Engineer: The target is the transcriptional repressor TraM from Brucella intermedia: MGREDLESLAVDALVEHRKLAAKAEALFGDLPEEQRNGSSPGGPAYLGYVKAMIAMHAQMTALSSLLGVLGYVPAVPEP

The starting nanobody, numbered sequentially rather than by an antibody scheme, is: QVQLQESGGGLVQPGGSLRLSCAASGTIGRLLNAGWYRQAPGKERELVASINNDGNIKYAESVEGRFTISRDNVKNTLYLQMNSLKPEDTAMYYCRDEIFDSWGQGTQVTVSS

The two are predicted to dock like this:
């Protein structure tokens, strides 16, 4: 696999990571204050946020590995 | 989204030192791959130093041996210790989160006799 293909994989992973992070951030922002500060965790909204955090964190491991192999963070084209 | 705020710039004499700080904030914000960049008047923005998630560090040749980048993962803060400052180090210094391609507003460093 050439550097060009590896870079393409890294760009796709960066885009995916940004998407997952944005989703987790939005879900966190929609939580009631008592859930955001940990006073009353639980329920469907809180579970949705936790699931988004898990997905983001799991993907982040793959992203970090890919960037480690590539050796730099490639530019992501603007949509 | 990651929000970045630089501080620690100022006016210093040649041979002096400054320590720049970049505080990252946001619900999800973490400085996995981050760096310091600088831009002098009339010049393009250039990389000064970077650190990746594994802790690997790169320096511009012009600052190696004089500048030290570091990261505090508990405070989610990136630092740049600048020693033996020269007039050619005069620039606006920017913190960048390379994962989100996010930039701070910058902090001015002026080295003048």
């Amino acid at each position: 696999m050439g550097r060009e293909d590896l870079e393409s994989l890294a760009v796709d992973a960066l885009v995916e990571h940004r998407k997952l992070a944005a989703k987790a951030e939005a879900l966190f922002g929609d939580l009631p204050e008592e859930q955001r500060n940990g006073s009353s965790p639980g329920g469907p909204a809180y579970l949705g946020y936790v699931k988004a955090m898990i997905a983001m964190h799991a993907q982040m491991t793959a992203l970090s590995s890919l960037l480690g192999v590539l050796g730099y963070v490639p530019a992501v084209p603007e949509p | 989204q990651v929000q970045l705020q630089e501080s620690g710039g100022g006016l210093v004499q040649p041979g002096g030192s400054l320590r720049l700080s970049c505080a990252a904030s946001g619900t999800i914000g973490r400085l996995l791959n981050a760096g310091w960049y600088r831009q002098a008047p009339g010049k393009e923005r250039e990389l000064v130093a970077s650190i990746n998630n594994d802790g690997n560090i790169k320096y511009a040749e012009s600052v190696e041996g004089r500048f030290t980048i570091s990261r505090d993962n508990v405070k989610n803060t990136l630092y740049l210790q600048m020693n033996s400052l020269k007039p050619e180090d005069t620039a606006m210094y920017y913190c960048r989160d390379e994962i989100f391609d996010s930039w701070g507003q910058g902090t001015q460093v002026t080295v003048s006799s």

Analyst: All structures and changes in binding here are computed predictions, unconfirmed by measurement.

Engineer: What does R30->E + K58->A + F100->Y do in the first round?

Analyst: The starting nanobody has no reliable placement on TraM, so these residues have no assignable contacts. Predicted binding stays about the same. The variant cannot be placed either, and the edits are dropped.

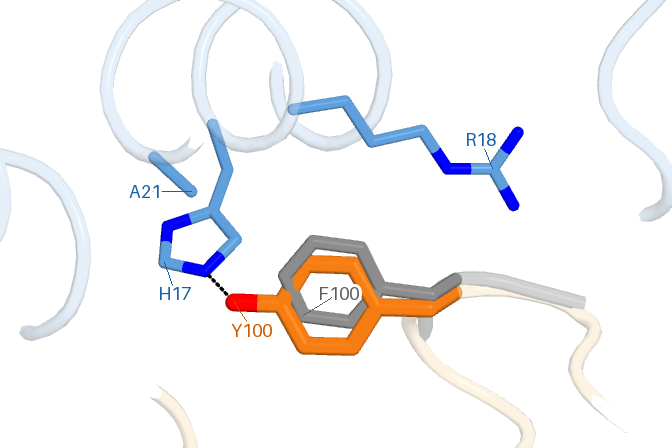
F100->Y, with the old side chain gray, the new one orange, and target residues H17, R18 and A21 blue. These views use one predicted model apiece and draw its polar contacts as dashes; some don't hold up in repeat predictions, and the text doesn't count them.

Engineer: What about N33->Y, in CDR1?

Analyst: N33 likewise has no known partners. This edit is expected to help greatly. Y33 lies against target M60, L67 and V73 and hydrogen-bonds to S64. Tyrosine probably suits this patch by pairing a broad ring with a polar tip. This becomes the best design so far.

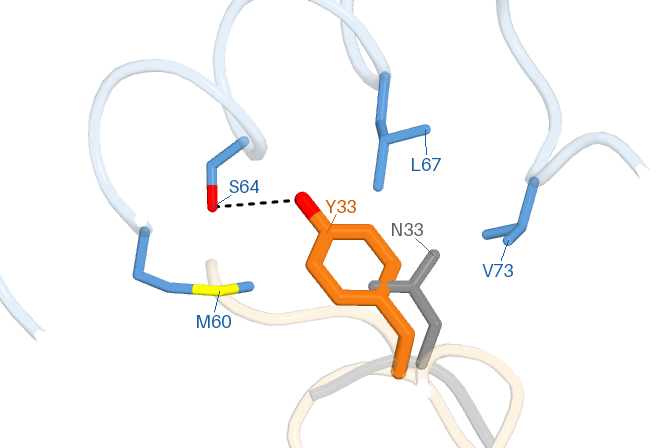
N33->Y beside target M60, S64, L67 and V73.

Engineer: And I57->L + E98->Q + F100->L on top of that?

Analyst: I57, in CDR2, has no lasting contact. In CDR3, E98 rests on target V73, and F100 on R18 and A21. Little change is expected, so none is kept. Q98 retains target V73 and adds a backbone hydrogen bond with R18, while L100 only grazes the surface. Binder I99 gains target H17 and binder L32 loses target M60, so gains and losses may cancel.

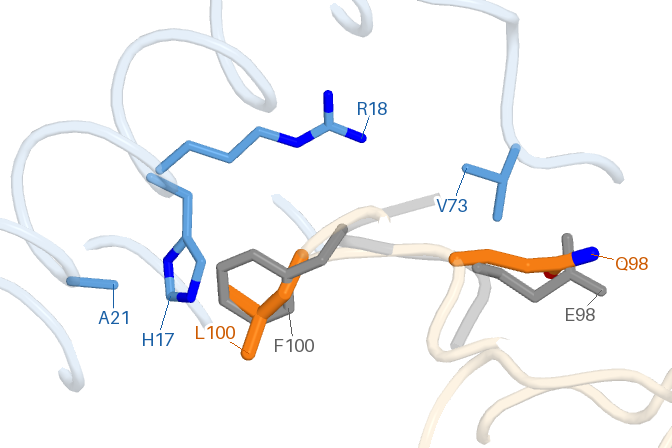
F100->L and E98->Q with target H17, R18, A21 and V73.

Engineer: How does I99->E fare?

Analyst: I99, in CDR3, nestles against target L14 and M60, with a backbone hydrogen bond to R18. The edit is expected to hurt badly. The nanobody no longer has a dependable pose, plausibly because burying a charge among nonpolar residues is costly.

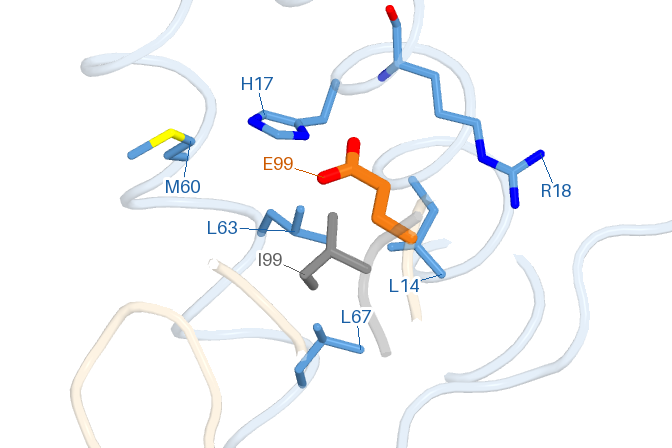
I99->E among target L14, H17, R18 and M60.

Engineer: What happens with R30->K?

Analyst: R30, in CDR1, just brushes target H57. The swap looks neutral in the prediction and is not kept. K30 finds no steady partner, which suggests the position contributes little in this design.

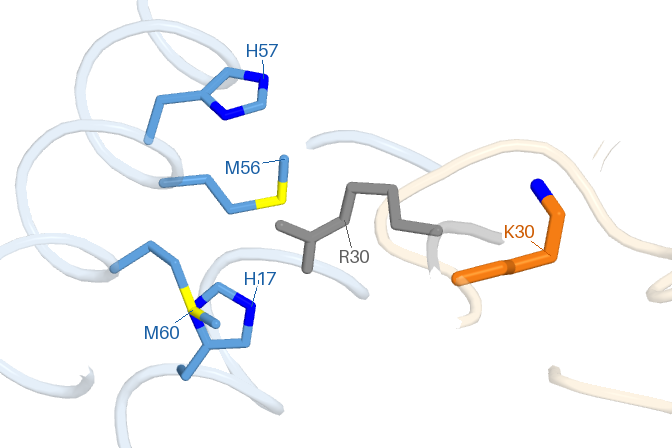
R30->K near target H17, M56, H57 and M60.

Engineer: And R30->S + Y33->H + F100->L?

Analyst: On the target, R30 skims H57, Y33 covers the patch around S64, and F100 meets R18 and A21. Together the edits are expected to hurt. H33 keeps target S64 and L67 but loses M60 and V73, while S30 and L100 make only glancing contacts. Reduced nonpolar coverage may be responsible, though no single edit can be blamed.

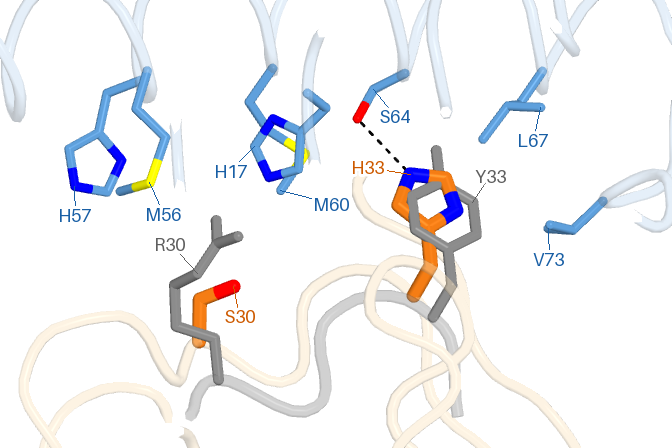
Y33->H and R30->S with target H57, M60, S64, L67 and V73.

Engineer: What of L32->Y + Y33->K + E98->R?

Analyst: L32 touches target M60, E98 touches target V73, and Y33 contacts both. This set is expected to hurt severely, leaving no trustworthy pose. Positive charges beside a nonpolar patch could explain it, as could the added bulk at binder position 32.

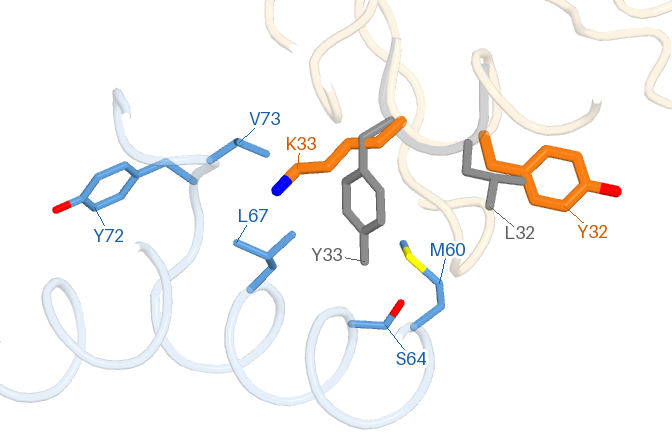
Y33->K and L32->Y laid onto the earlier design's pose, near target M60, S64, L67 and V73.

Engineer: How about F100->R?

Analyst: The phenyl ring leans on target R18 and A21. Arginine here is expected to hurt a great deal. The complex becomes uncertain, perhaps because the new positive charge repels target R18.

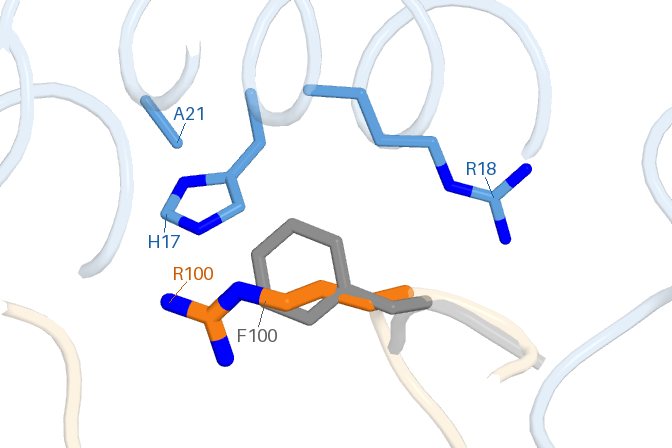
F100->R beside target H17, R18 and A21.

Engineer: What comes of I28->V + R30->S + Y33->L?

Analyst: I28, in CDR1, sits against target A21, M53 and M56. R30 grazes target H57, and Y33 bonds to target S64 amid nonpolar neighbours. The combination is expected to hurt sharply. With no reliable pose, contacts cannot say which edit matters most.

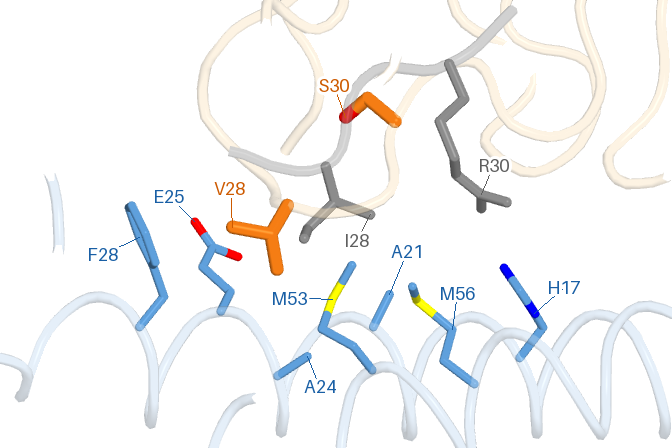
I28->V and R30->S with target A21, E25, M53 and M56.

Engineer: And Y33->L alone?

Analyst: Y33 spans target M60, L67 and V73 and bonds to S64. Leucine is expected to hurt, though less than the triple edit. It only skims target L67 and V73, and its side chain cannot hydrogen-bond. New contacts from binder I28 and N53 apparently fail to compensate.

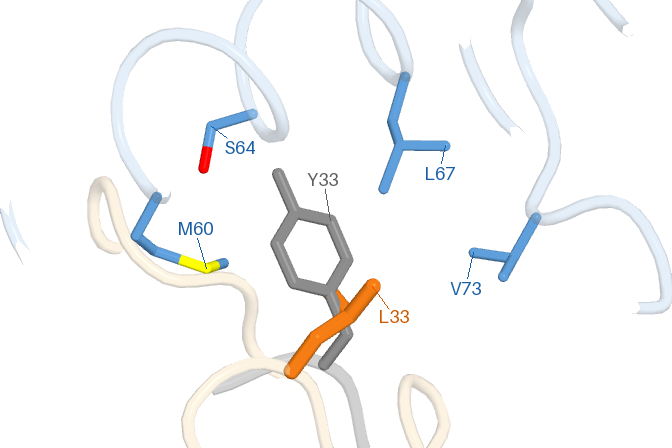
Y33->L facing target M60, S64, L67 and V73.

Engineer: What does Y33->V give?

Analyst: Starting from those same tyrosine contacts, valine is also expected to hurt. It scarcely reaches target M60, L67 and V73, and the S64 bond is gone. A small nonpolar group seems insufficient.

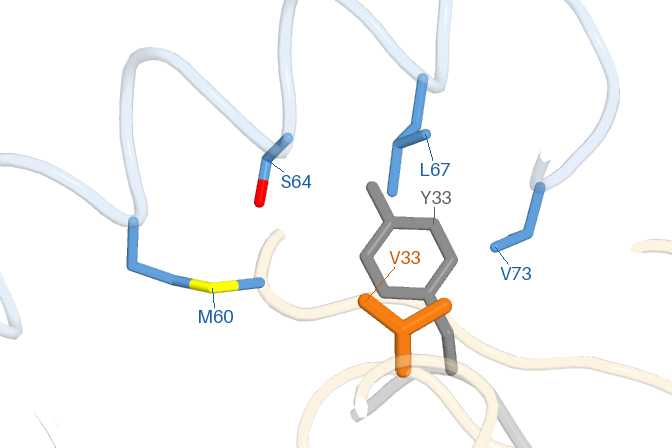
Y33->V with target M60, S64, L67 and V73.

Engineer: And Y33->H by itself?

Analyst: Again the tyrosine covers the patch around target S64, and replacing it is expected to hurt. Histidine lightly touches target M60 and V73, this time without the S64 bond. Taken together, these substitutions suggest that the site favors tyrosine's combination of reach, surface and hydroxyl.

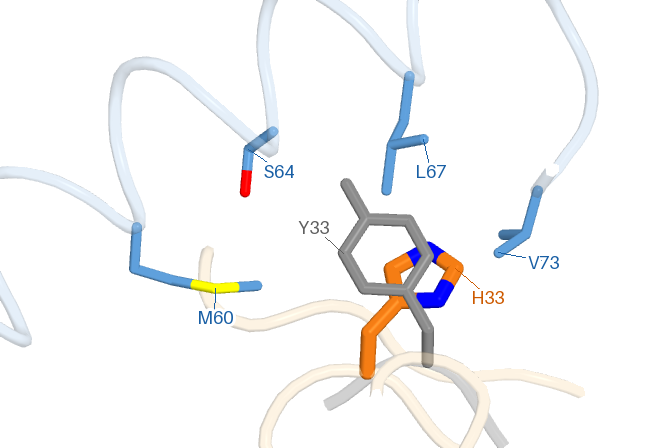
Y33->H near target M60, S64, L67 and V73.

Engineer: What about D101->E, in CDR3?

Analyst: D101 makes only faint contact with target R18. This edit is expected to help. E101 forms a salt bridge with target R18 and a hydrogen bond to the V76 backbone, probably because the extra methylene brings its carboxylate within reach. Binder I28, N53 and I99 also gain contacts. E101 joins Y33 in the best design so far.

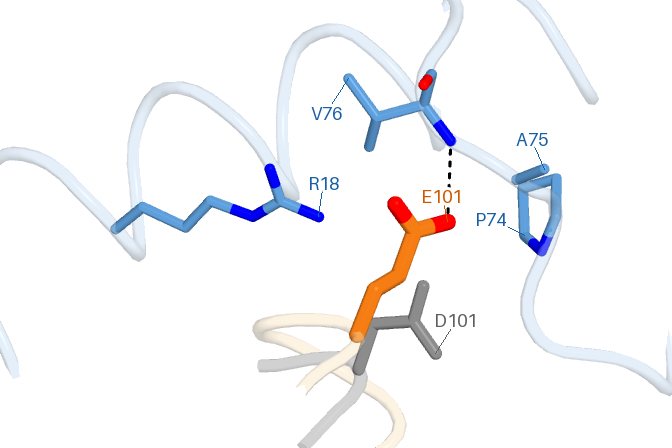
D101->E beside target R18, P74, A75 and V76.

Engineer: How does L32->D compare with that?

Analyst: L32 rests against target M60. No appreciable change is predicted, and leucine stays. D32 still meets target M60. Binder Y33 loses its hydrogen bond and R30 loses a salt bridge to target E25, while binder Q1 and R30 pick up target E25 and H57 respectively. These shifts may offset each other.

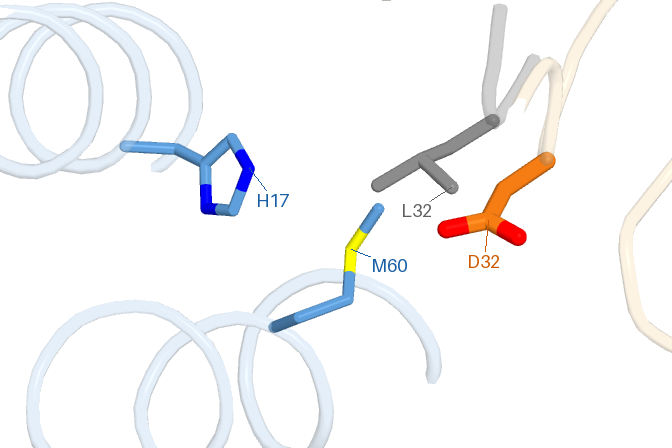
L32->D with target H17 and M60.

Engineer: And I28->V + G29->A + E98->Q?

Analyst: I28 now contacts target A24, E25, F28, M53 and M56. G29 brushes target H17 and M56, and E98 lies on target V73. The trio is expected to help and is carried into the best design so far. V28 settles against target A21, E25 and M56, A29 has no stable partner, and Q98 retains target V73. Binder R30 trades its salt bridge with target E25 for a hydrogen bond to H57. CDR1 may seat better, but this round cannot apportion the credit.

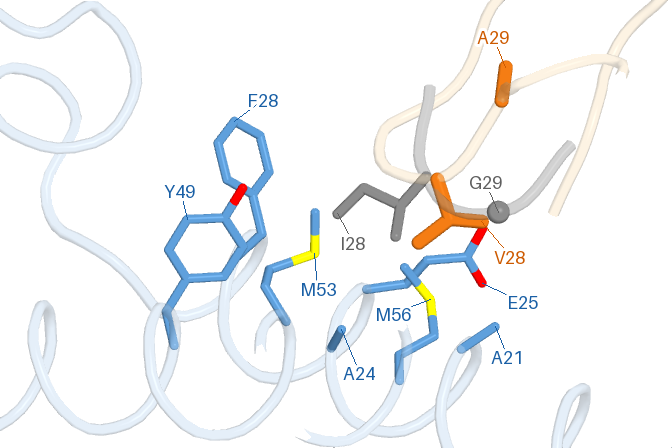
I28->V and G29->A among target A21, E25, F28, M53 and M56.

Engineer: What happens with I99->T?

Analyst: I99 touches target L14 and has its backbone bond with R18. Threonine is expected to hurt heavily, and no convincing pose remains. As with glutamate, the likely problem is a polar group where nonpolar bulk fits.

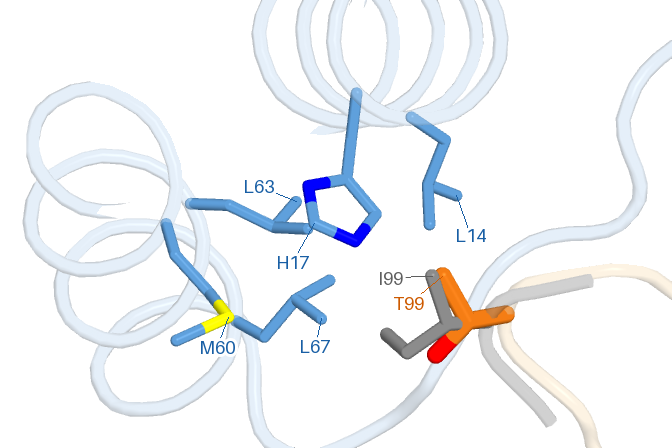
I99->T near target L14, H17, M60, L63 and L67.

Engineer: And F100->L on its own?

Analyst: F100 still lies across target R18 and A21. The edit is expected to hurt greatly. L100 merely grazes target H17, R18 and A21, and binder N53 loses a hydrogen bond to target S64, although binder T27 and Y33 gain contacts. A flat ring may fit better against arginine. Yet leucine is tolerated in the earlier round with I57->L + E98->Q, so its cost seems to depend on context, which its own contacts do not explain.

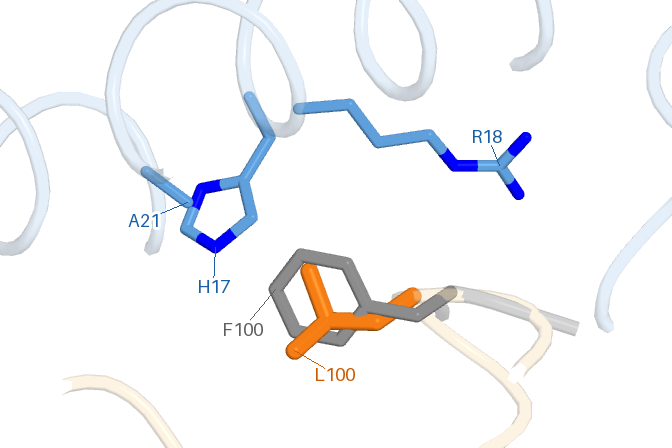
F100->L beside target H17, R18 and A21.

Engineer: Which design is best overall?

Analyst: It carries I28->V + G29->A + N33->Y + E98->Q + D101->E. Its modelled interface is confident, and it is predicted to bind far better than the start: QVQLQESGGGLVQPGGSLRLSCAASGTVARLLYAGWYRQAPGKERELVASINNDGNIKYAESVEGRFTISRDNVKNTLYLQMNSLKPEDTAMYYCRDQIFESWGQGTQVTVSS

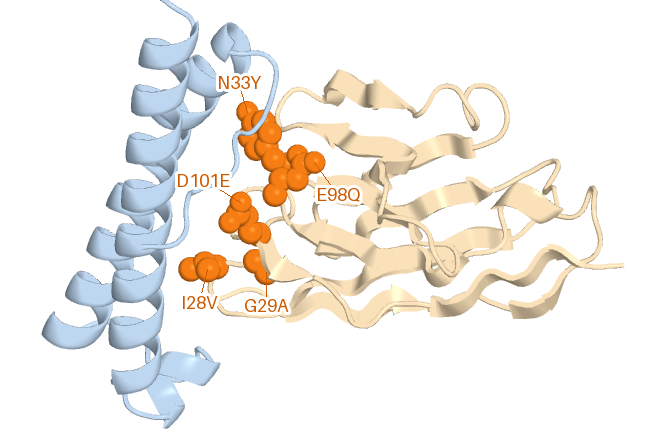
The whole final complex, with the target pale blue, the binder pale orange, and side chains that differ from the start as orange spheres.

Engineer: What does this target want from a binder?

Analyst: The predictions favor tyrosine at binder position 33, covering target L67 and V73 while bonding to S64. In CDR3 they favor nonpolar I99 against target L14, aromatic F100 against target R18 and A21, and an acid at 101 long enough to pair with target R18. Binder V28, A29 and Q98 are supported only as a group, while positions 30 and 32 tolerate some change.

They argue against leucine, valine or histidine at binder position 33, polar or acidic side chains at 99, and arginine at 100, where leucine is also risky.